The target was Activator of HSP90 ATPase from Steroidobacteraceae.

Target sequence: MSTKPEPSAVATNAVRIVRDFDTNCATVWRAWTDPKIVSQWFGSDPAGSVLKATLDVQPGGIYSITFRDSSGQEHTASGQYRAVRHPRELSFTWTWKSEPDHQTLVTVLLEDREGGTRMTFEHSQLWAGSSHGYAEGWRSTFDKMARALAGLEMPHLEP

Starting minibinder sequence: MKTLRLSDSRSVEYVEEDGKYLVPLPREDPTDEIYMIFEAKNEEELKEKARENAKELEAFYRSRR

Structure prediction before any mutation:
């Protein structure tokens, strides 16, 4: 139950991140759609971990990802896939277990770029009253994704 | 790029795109692009929405000092 006013139906926010990765679109697609790889990078805390990732990657399919930050706090995001167009376009709804009344939308577009992939990510329909920080959270998460992608090419390199 | 004053100590820049206002956020790598996006009818509504997100905006700017 919430004491906060509901956002108006016409007042929506989004975060857009455009980021280049040094690998091809099919590999970036795997990072988004293979639960073993998702489990390596999902979550904004660099020291966090994924506890469970269940992904039915098809239009209408259900996903759920539970992850823990370094303080031990757990977060669960779940939703339903909308567009699944390998390896270029993935979109899915997003609802936090802690904020079940606020459904949002994620869209991922992947384009070939010289030497890699340009990902255009957008998380839209965001609620301004959310306790989650979306811009910094996704920026930090994608730093982890970049490291996971590098590990797929060189799976065990210690600096 | 246009400037919107949120308070005495904070201004943000923005561009318009297809009925939306994109507020670029500071970045460490010039090849990365990060935006907060607001749907607003005018600058006054944009200012209101940006103020509703002031916590995240200030956190991002402080982390990039």
């Amino acid at each position: 139950m919430s004491t906060k006013p509901e956002p108006s139906a016409v007042a929506t926010n989004a975060v857009r991140i455009v980021r280049d990765f040094d690998t091809n679109c099919a590999t970036v697609w795997r990072a988004w759609t293979d639960p073993k790889i998702v489990s390596q990078w999902f979550g904004s805390d660099p020291a966090g971990s994924v506890l469970k990732a269940t992904l039915d990657v098809q239009p209408g399919g259900i996903y759920s990802i539970t992850f823990r930050d370094s303080s031990g706090q757990e977060h669960t995001a779940s939703g339903q896939y909308r567009a699944v167009r390998h390896p270029r376009e993935l979109s899915f709804t997003w609802t936090w277990k802690s904020e079940p009344d606020h459904q949002t939308l994620v869209t991922v577009l992947l384009e070939d770029r010289e030497g890699g992939t340009r990902m255009t990510f957008e998380h839209s329909q965001l609620w301004a009253g959310s306790s989650h920080g979306y811009a910094e959270g996704w920026r930090s998460t994608f730093d982890k994704m970049a490291r996971a992608l590098a590990g797929l090419e060189m799976p065990h390199l210690e600096p | 790029m246009k400037t919107l004053r949120l308070s005495d100590s904070r201004s943000v820049e923005y561009v318009e795109e297809d009925g939306k206002y994109l507020v670029p956020l500071p970045r460490e790598d010039p090849t990365d692009e990060i935006y907060m996006i607001f749907e607003a009818k005018n600058e006054e509504e944009l200012k209101e929405k940006a103020r509703e997100n002031a916590k995240e905006l200030e956190a991002f700017y402080r982390s990039r000092r």

All structures and binding effects described here were computed, and only experiments could confirm them.

The first trial changed the binder's isoleucine 34 to valine, glutamate 56 to glutamine and phenylalanine 60 to methionine, giving a predicted loss. On the binder's fourth strand, Val34 still lay against target Ile17 and Arg139. In its helix, Gln56 gave up glutamate's hydrogen bonds to the target backbone at Tyr134 and Ala135, and Met60 no longer reached target Arg139. The helix substitutions seemed the likelier cause, and the starting design remained the template.

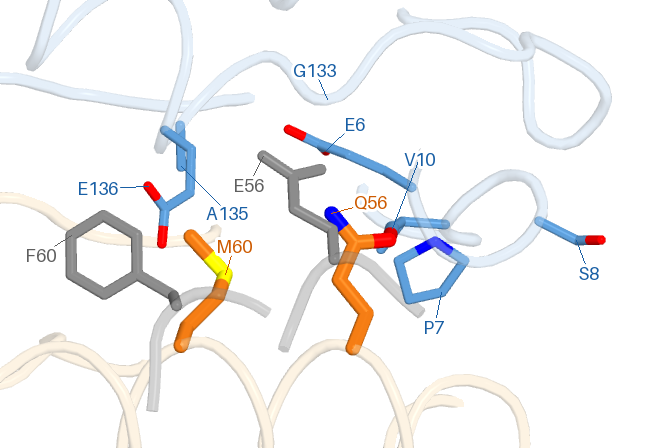
Glutamate 56 to glutamine and phenylalanine 60 to methionine near target Gly133, Ala135 and Glu136, with old side chains gray, new ones orange and target residues blue. Dashes in these pictures mark polar contacts in a single prediction; the text counts only contacts that most of the models share.

Trial 2 combined glutamate 17 to aspartate, glutamate 52 to proline and phenylalanine 60 to leucine, and was predicted to bind worse. The shorter Asp17, on the binder's second strand, lost the salt bridge to target Arg16, while Leu60 only grazed target Glu136. Binder Glu56 also lost its hydrogen bonds to the target backbone, perhaps because proline distorted the helix one turn away.

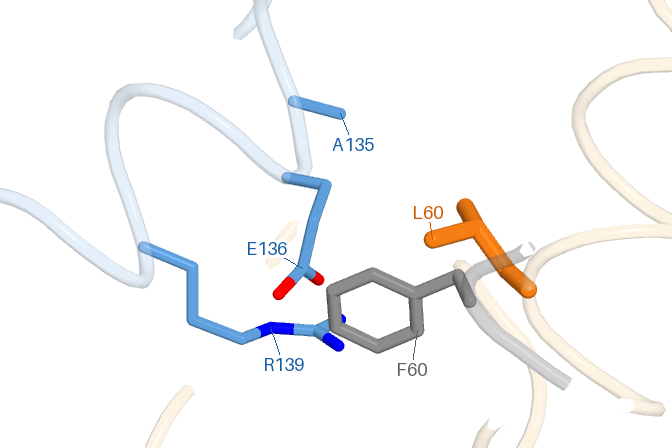
Phenylalanine 60 to leucine, with target Ala135, Glu136 and Arg139.

In trial 3, glutamate 17 to serine and asparagine 53 to phenylalanine left predicted binding about the same. The salt bridge to target Arg16 disappeared, but the new ring on the helix settled against target Asn13, Leu126, Trp127 and Ala128, a patch that asparagine had hardly engaged. The two effects may have cancelled, and neither substitution was kept.

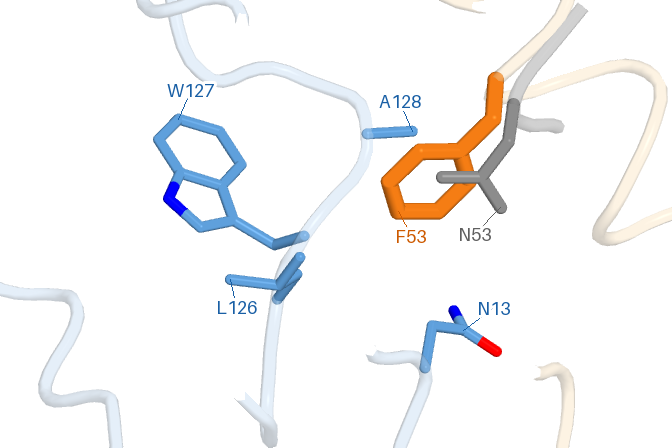
Asparagine 53 to phenylalanine, with target Asn13, Leu126, Trp127 and Ala128.

Tyrosine 35 to isoleucine and phenylalanine 60 to valine produced a predicted loss in trial 4. Binder Ile35 preserved the fourth strand's backbone hydrogen bond and packing with target Arg16, although binder Glu17 lost its salt bridge there. The small Val60 retained none of phenylalanine's contacts with Ala135, Glu136 and Arg139 on the target helix.

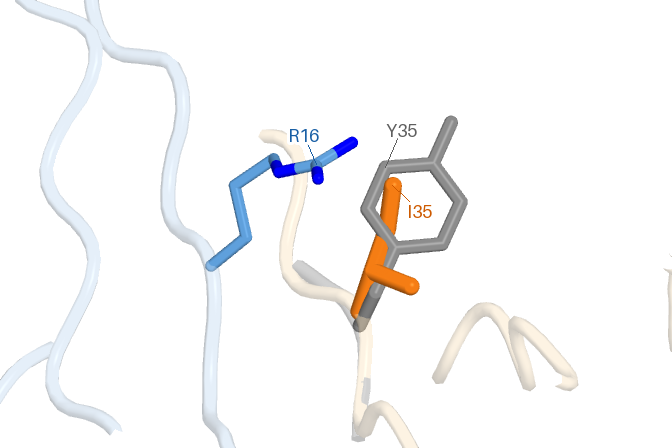
Tyrosine 35 to isoleucine beside target Arg16.

Trial 5 changed tyrosine 35 to methionine, phenylalanine 60 to leucine and arginine 64 to asparagine, and the predicted loss was large. Met35 kept the backbone bond to target Arg16 but stopped packing against it. On the binder helix, Leu60 rested only on target Glu136, and Asn64 lost the salt bridge to that residue. Thinning strand and helix contacts together probably compounded the damage.

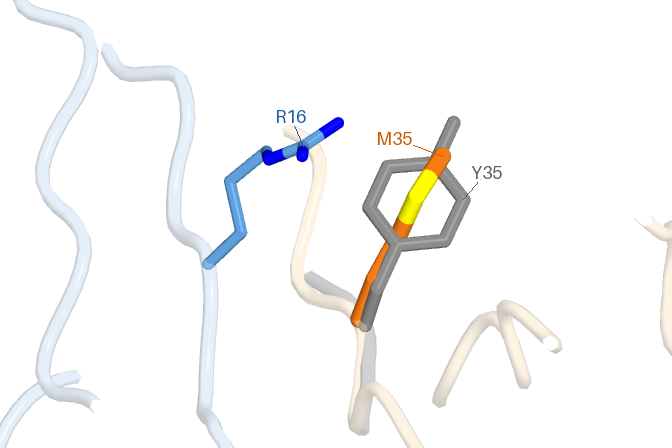
Tyrosine 35 to methionine beside target Arg16.

With glutamate 17 to arginine, leucine 25 to aspartate and glutamate 52 to aspartate, trial 6 was predicted to bind far worse. The binder could not be placed reliably on the target, so no new contacts could be read. One plausible contributor was repulsion, since position 17 now carried the same charge as its former partner, target Arg16.

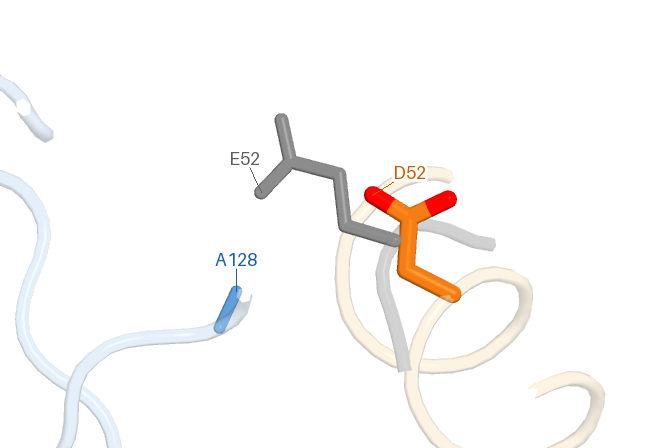
Glutamate 52 to aspartate near target Ala128, with the variant superimposed on the template's pose.

Trial 7 introduced aspartate 32 to glutamate, glutamate 39 to asparagine and asparagine 53 to glutamine, for a predicted gain. On the fourth strand, Asp32 had merely leaned on target Arg19, whereas the longer Glu32 formed a salt bridge with it and also reached target Arg139. Neighbouring binder Thr31 gained a backbone hydrogen bond to target Asp20. Positions 39 and 53 made little contact before or after, which suggested, without isolating, a role for glutamate's extra reach. All three substitutions entered the template.

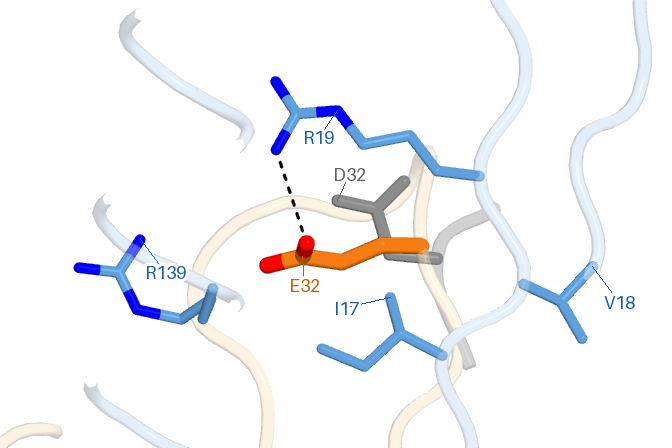
Aspartate 32 to glutamate, with target Ile17, Val18, Arg19 and Arg139.

Against this new template, glutamate 17 to aspartate, glutamate 33 to aspartate and glutamate 56 to proline gave a large predicted loss in trial 8. Asp33 kept its backbone bond to target Val18, but Asp17 again fell short of target Arg16. Binder Glu56 had been hydrogen bonded to the backbone of target Tyr134, Ala135 and Glu136. Proline's side chain could make no such bonds and may also have bent the binder helix.

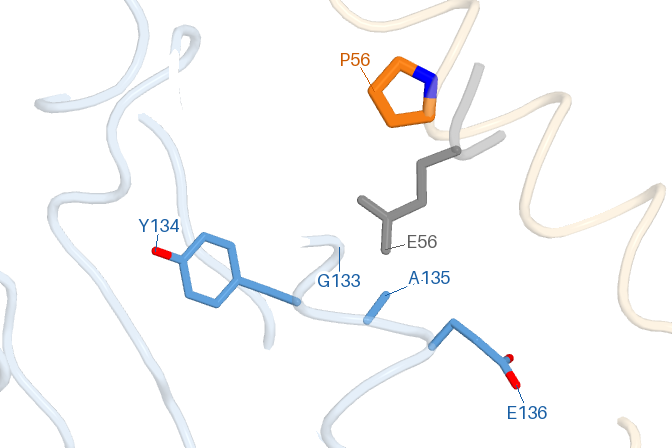
Glutamate 56 to proline, with target Gly133 through Glu136.

Trial 9, phenylalanine 38 to isoleucine with lysine 49 to glutamate, was predicted to bind much worse. Position 38, on the fourth strand, stayed in marginal contact, and Glu49 on the helix gained a hydrogen bond to target Asn13. However, binder Glu56 lost its bonds to target Tyr134 and Ala135, suggesting that the helix had traded a valuable interaction for a lesser one.

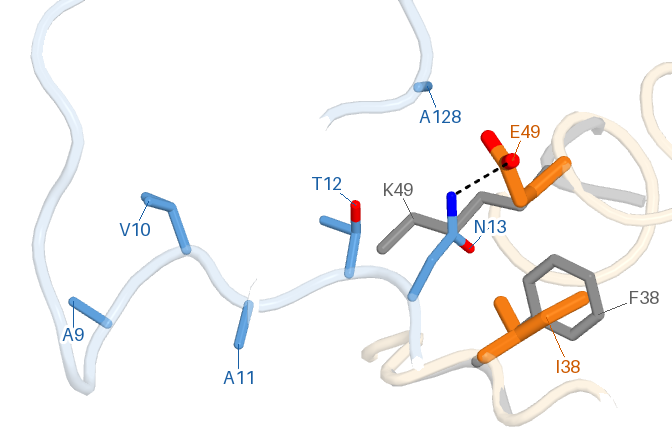
Lysine 49 to glutamate and phenylalanine 38 to isoleucine, with target Ala9 through Asn13 and Ala128.

In trial 10, leucine 22 to alanine, glutamate 33 to valine and tyrosine 35 to tryptophan brought a large predicted loss. The backbone bonds to target Val18 and Arg16 survived, while position 22 lost a faint contact with target Arg16 and binder Glu56 stopped packing against target Ala135. These modest changes did not explain the size of the loss.

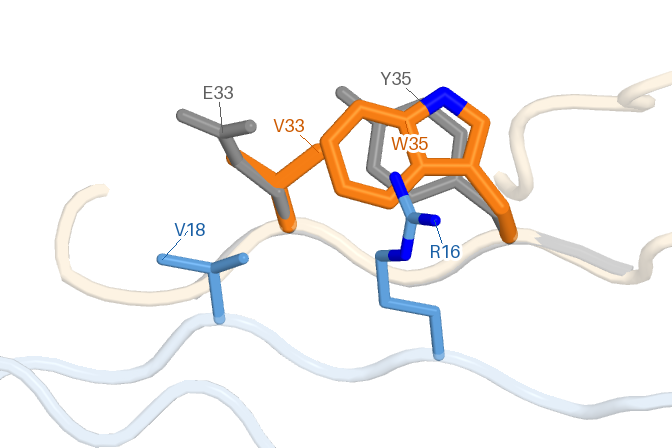
Tyrosine 35 to tryptophan and glutamate 33 to valine, with target Arg16 and Val18.

Glutamate 32 to methionine and glutamate 56 to tryptophan led to a predicted loss in trial 11. Met32 added packing against target Ile17 but could not form the salt bridge to target Arg19, and Trp56 found no lasting contact. Extra nonpolar surface apparently did not replace the polar bonds of the two carboxylates.

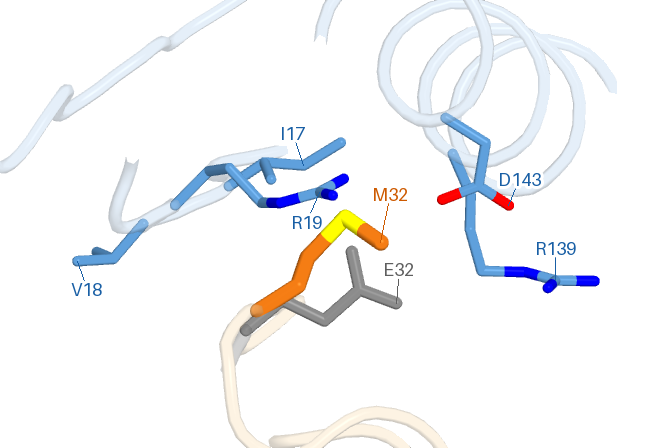
Glutamate 32 to methionine, with target Ile17, Arg19, Arg139 and Asp143.

Trial 12 paired leucine 22 to proline with phenylalanine 38 to leucine and was predicted to bind far worse. Both positions only brushed the target before and after, but binder Glu32 and Glu56 lost packing against target Arg19 and Gly133, respectively. Proline lacks a backbone amide hydrogen and may have disrupted the binder's third strand.

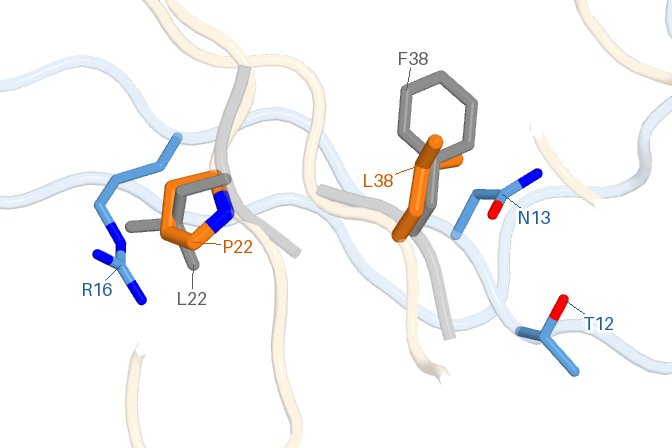
Phenylalanine 38 to leucine and leucine 22 to proline, with target Thr12, Asn13 and Arg16.

Isoleucine 34 to serine, tyrosine 35 to arginine and phenylalanine 38 to leucine caused a large predicted loss in trial 13. No dependable model of the complex emerged. Serine presumably removed the nonpolar surface that had met target Ile17 and Arg139, while arginine would have put a positive charge beside target Arg16.

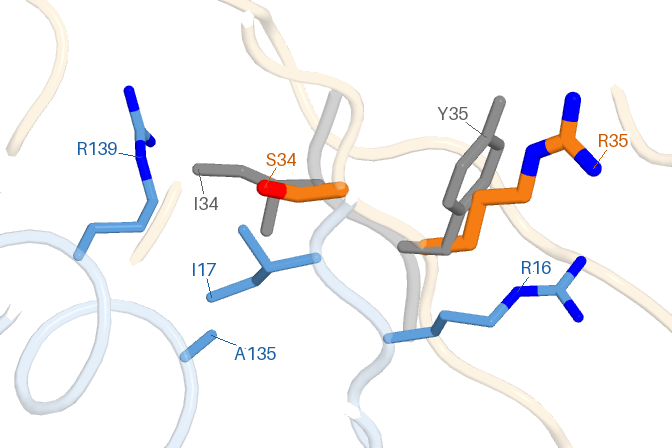
Isoleucine 34 to serine and tyrosine 35 to arginine, with target Arg16, Ile17, Ala135 and Arg139.

Trial 14 changed phenylalanine 38 to leucine, glutamate 52 to lysine and glutamate 56 to aspartate, with a large predicted loss. Leu38 lay against target Asn13, but neither new helix residue held a contact. Aspartate preserved the charge at position 56 yet lost every bond to the target backbone, suggesting that length mattered there too.

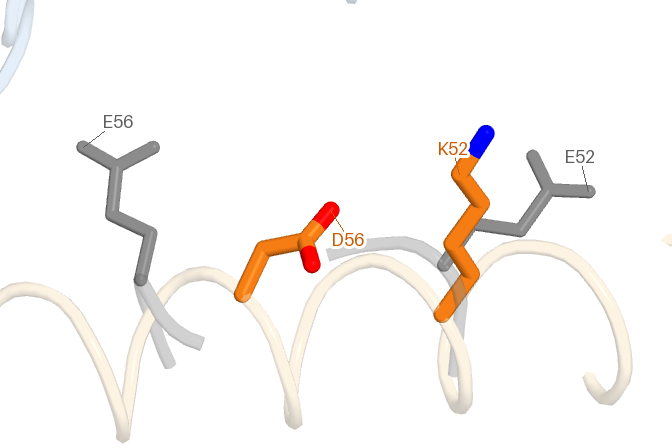
Glutamate 56 to aspartate and glutamate 52 to lysine, with the template overlaid on the new pose and no target residue near enough to draw.

The variant in trial 15, carrying glutamate 32 to leucine, tyrosine 35 to leucine and isoleucine 37 to valine, was predicted to bind much worse. Leu32 lost the salt bridge to target Arg19 and the contact with target Arg139, and the shorter Val37 no longer reached target Arg16. Backbone bonds to target Ala14 and Arg16 persisted, so strand pairing alone seemed insufficient.

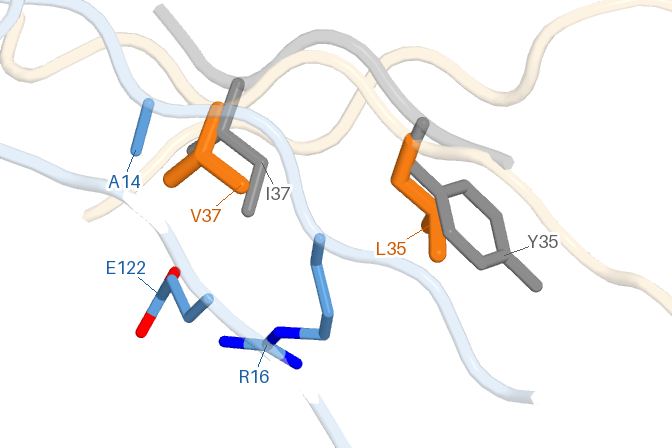
Isoleucine 37 to valine and tyrosine 35 to leucine, with target Ala14, Arg16 and Glu122.

In trial 16, arginine 10 to phenylalanine and phenylalanine 60 to isoleucine made no appreciable difference to predicted binding. Binder position 10 stayed out of contact, and Ile60 only skimmed target Ala135 and Glu136. A salt bridge gained between binder Arg64 and target Glu136 may have offset the lost packing. The template was unchanged.

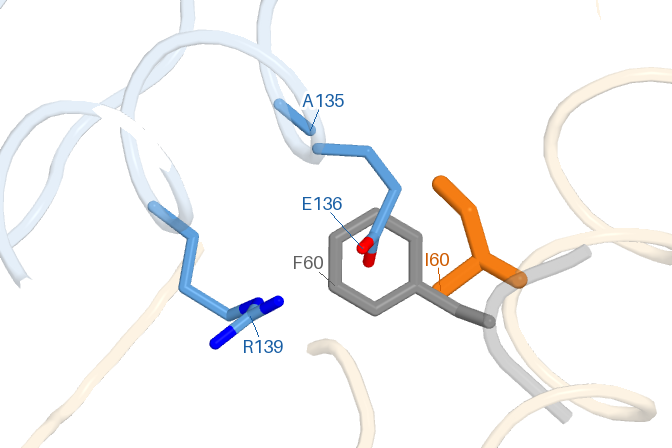
Phenylalanine 60 to isoleucine, with target Ala135, Glu136 and Arg139.

Alanine 59 to isoleucine and serine 63 to lysine yielded a predicted gain in trial 17. Neither small helix residue had made a lasting contact. Their replacements, one turn apart, converged on target Glu136, with Ile59 packing against it and Lys63 forming a salt bridge. Together these apparently outweighed the lysine's closeness to the like charge of target Arg139, and both substitutions joined the template.

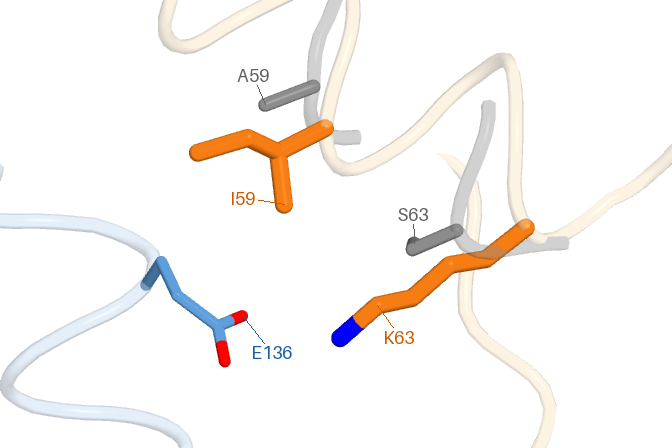
Serine 63 to lysine and alanine 59 to isoleucine, with target Glu136.

Trial 18, glutamate 33 to alanine with phenylalanine 38 to tryptophan, was predicted to bind worse than the updated template. Ala33 kept the backbone bond to target Val18, and Trp38 met target Asn13 as phenylalanine had. The contacts offered no explanation.

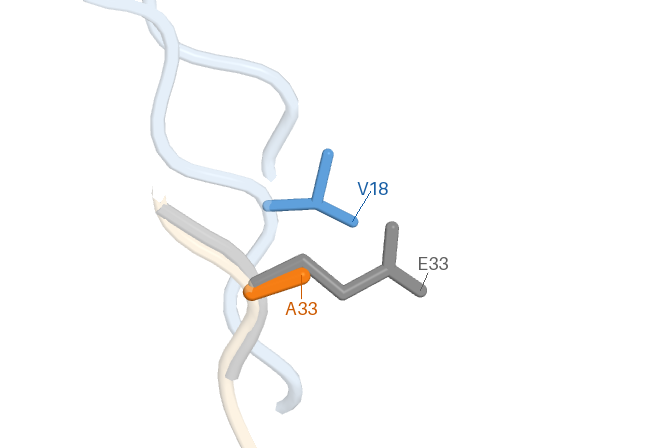
Glutamate 33 to alanine beside target Val18.

In trial 19, glutamate 52 to methionine, glutamine 53 to tyrosine and glutamate 56 to arginine resulted in a large predicted loss. Met52 made no lasting contact, while Tyr53 gained packing and a hydrogen bond with target Asn13. Arg56 bonded to the target backbone at Ser130 and His132 instead of Tyr134 through Glu136, and binder Ile59 lost its contact with target Glu136. The additions apparently could not repay the lost hold on the target helix.

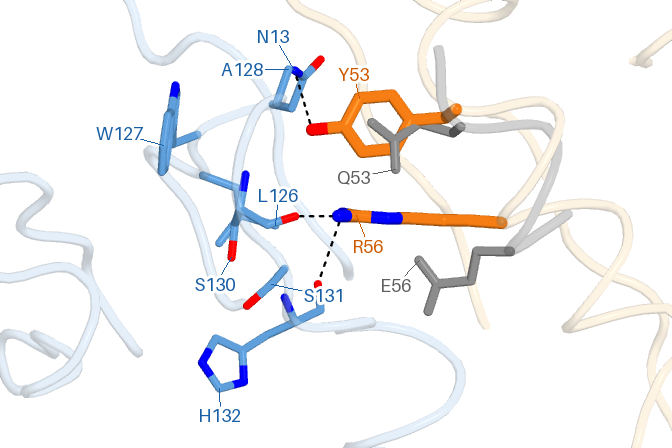
Glutamate 56 to arginine and glutamine 53 to tyrosine, with target Asn13, Ala128, Ser130 and His132.

The best design was the template from trial 17, which carried aspartate 32 to glutamate, glutamate 39 to asparagine, asparagine 53 to glutamine, alanine 59 to isoleucine and serine 63 to lysine. It was predicted to bind far better than the starting design, with a confidently modelled interface.

Final sequence: MKTLRLSDSRSVEYVEEDGKYLVPLPREDPTEEIYMIFNAKNEEELKEKAREQAKELEIFYRKRR

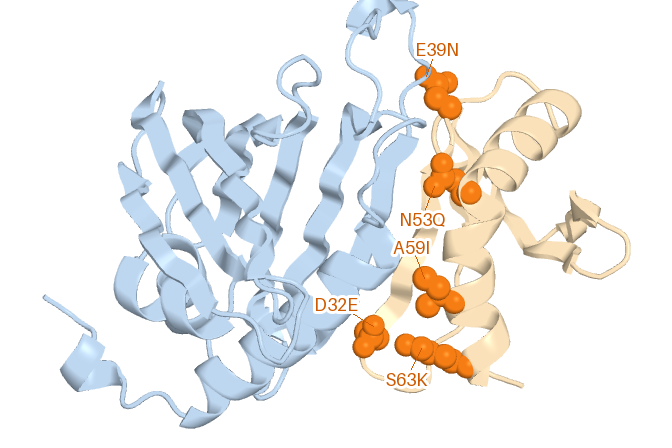
The final complex, with the target pale blue, the binder pale orange and side chains that differ from the start as orange spheres.

The predictions favored a binder that held both a strand and a helix of the target. Binder residues 31, 33, 35, 37 and 39 paired backbone to backbone with target Asp20, Val18, Arg16, Ala14 and Thr12. Around this pairing, the favored side chains were glutamates at 17 and 32, long enough to bridge to target Arg16 and Arg19, nonpolar isoleucines at 34 and 37, and the original aromatic rings at 35 and 38.

At the target helix, the predictions most consistently favored binder Glu56, probably because its carboxylate capped the exposed backbone amides of that helix's first turn. Every variant replacing it was predicted to bind worse, although none changed it alone. Nonpolar bulk at binder positions 59 and 60 and a positive charge at 63 suited the surface around target Glu136, with some latitude at 60. The predictions disfavored combinations that shortened the key glutamates, put proline in the binder's helix or strands, or placed positive charge beside target Arg16.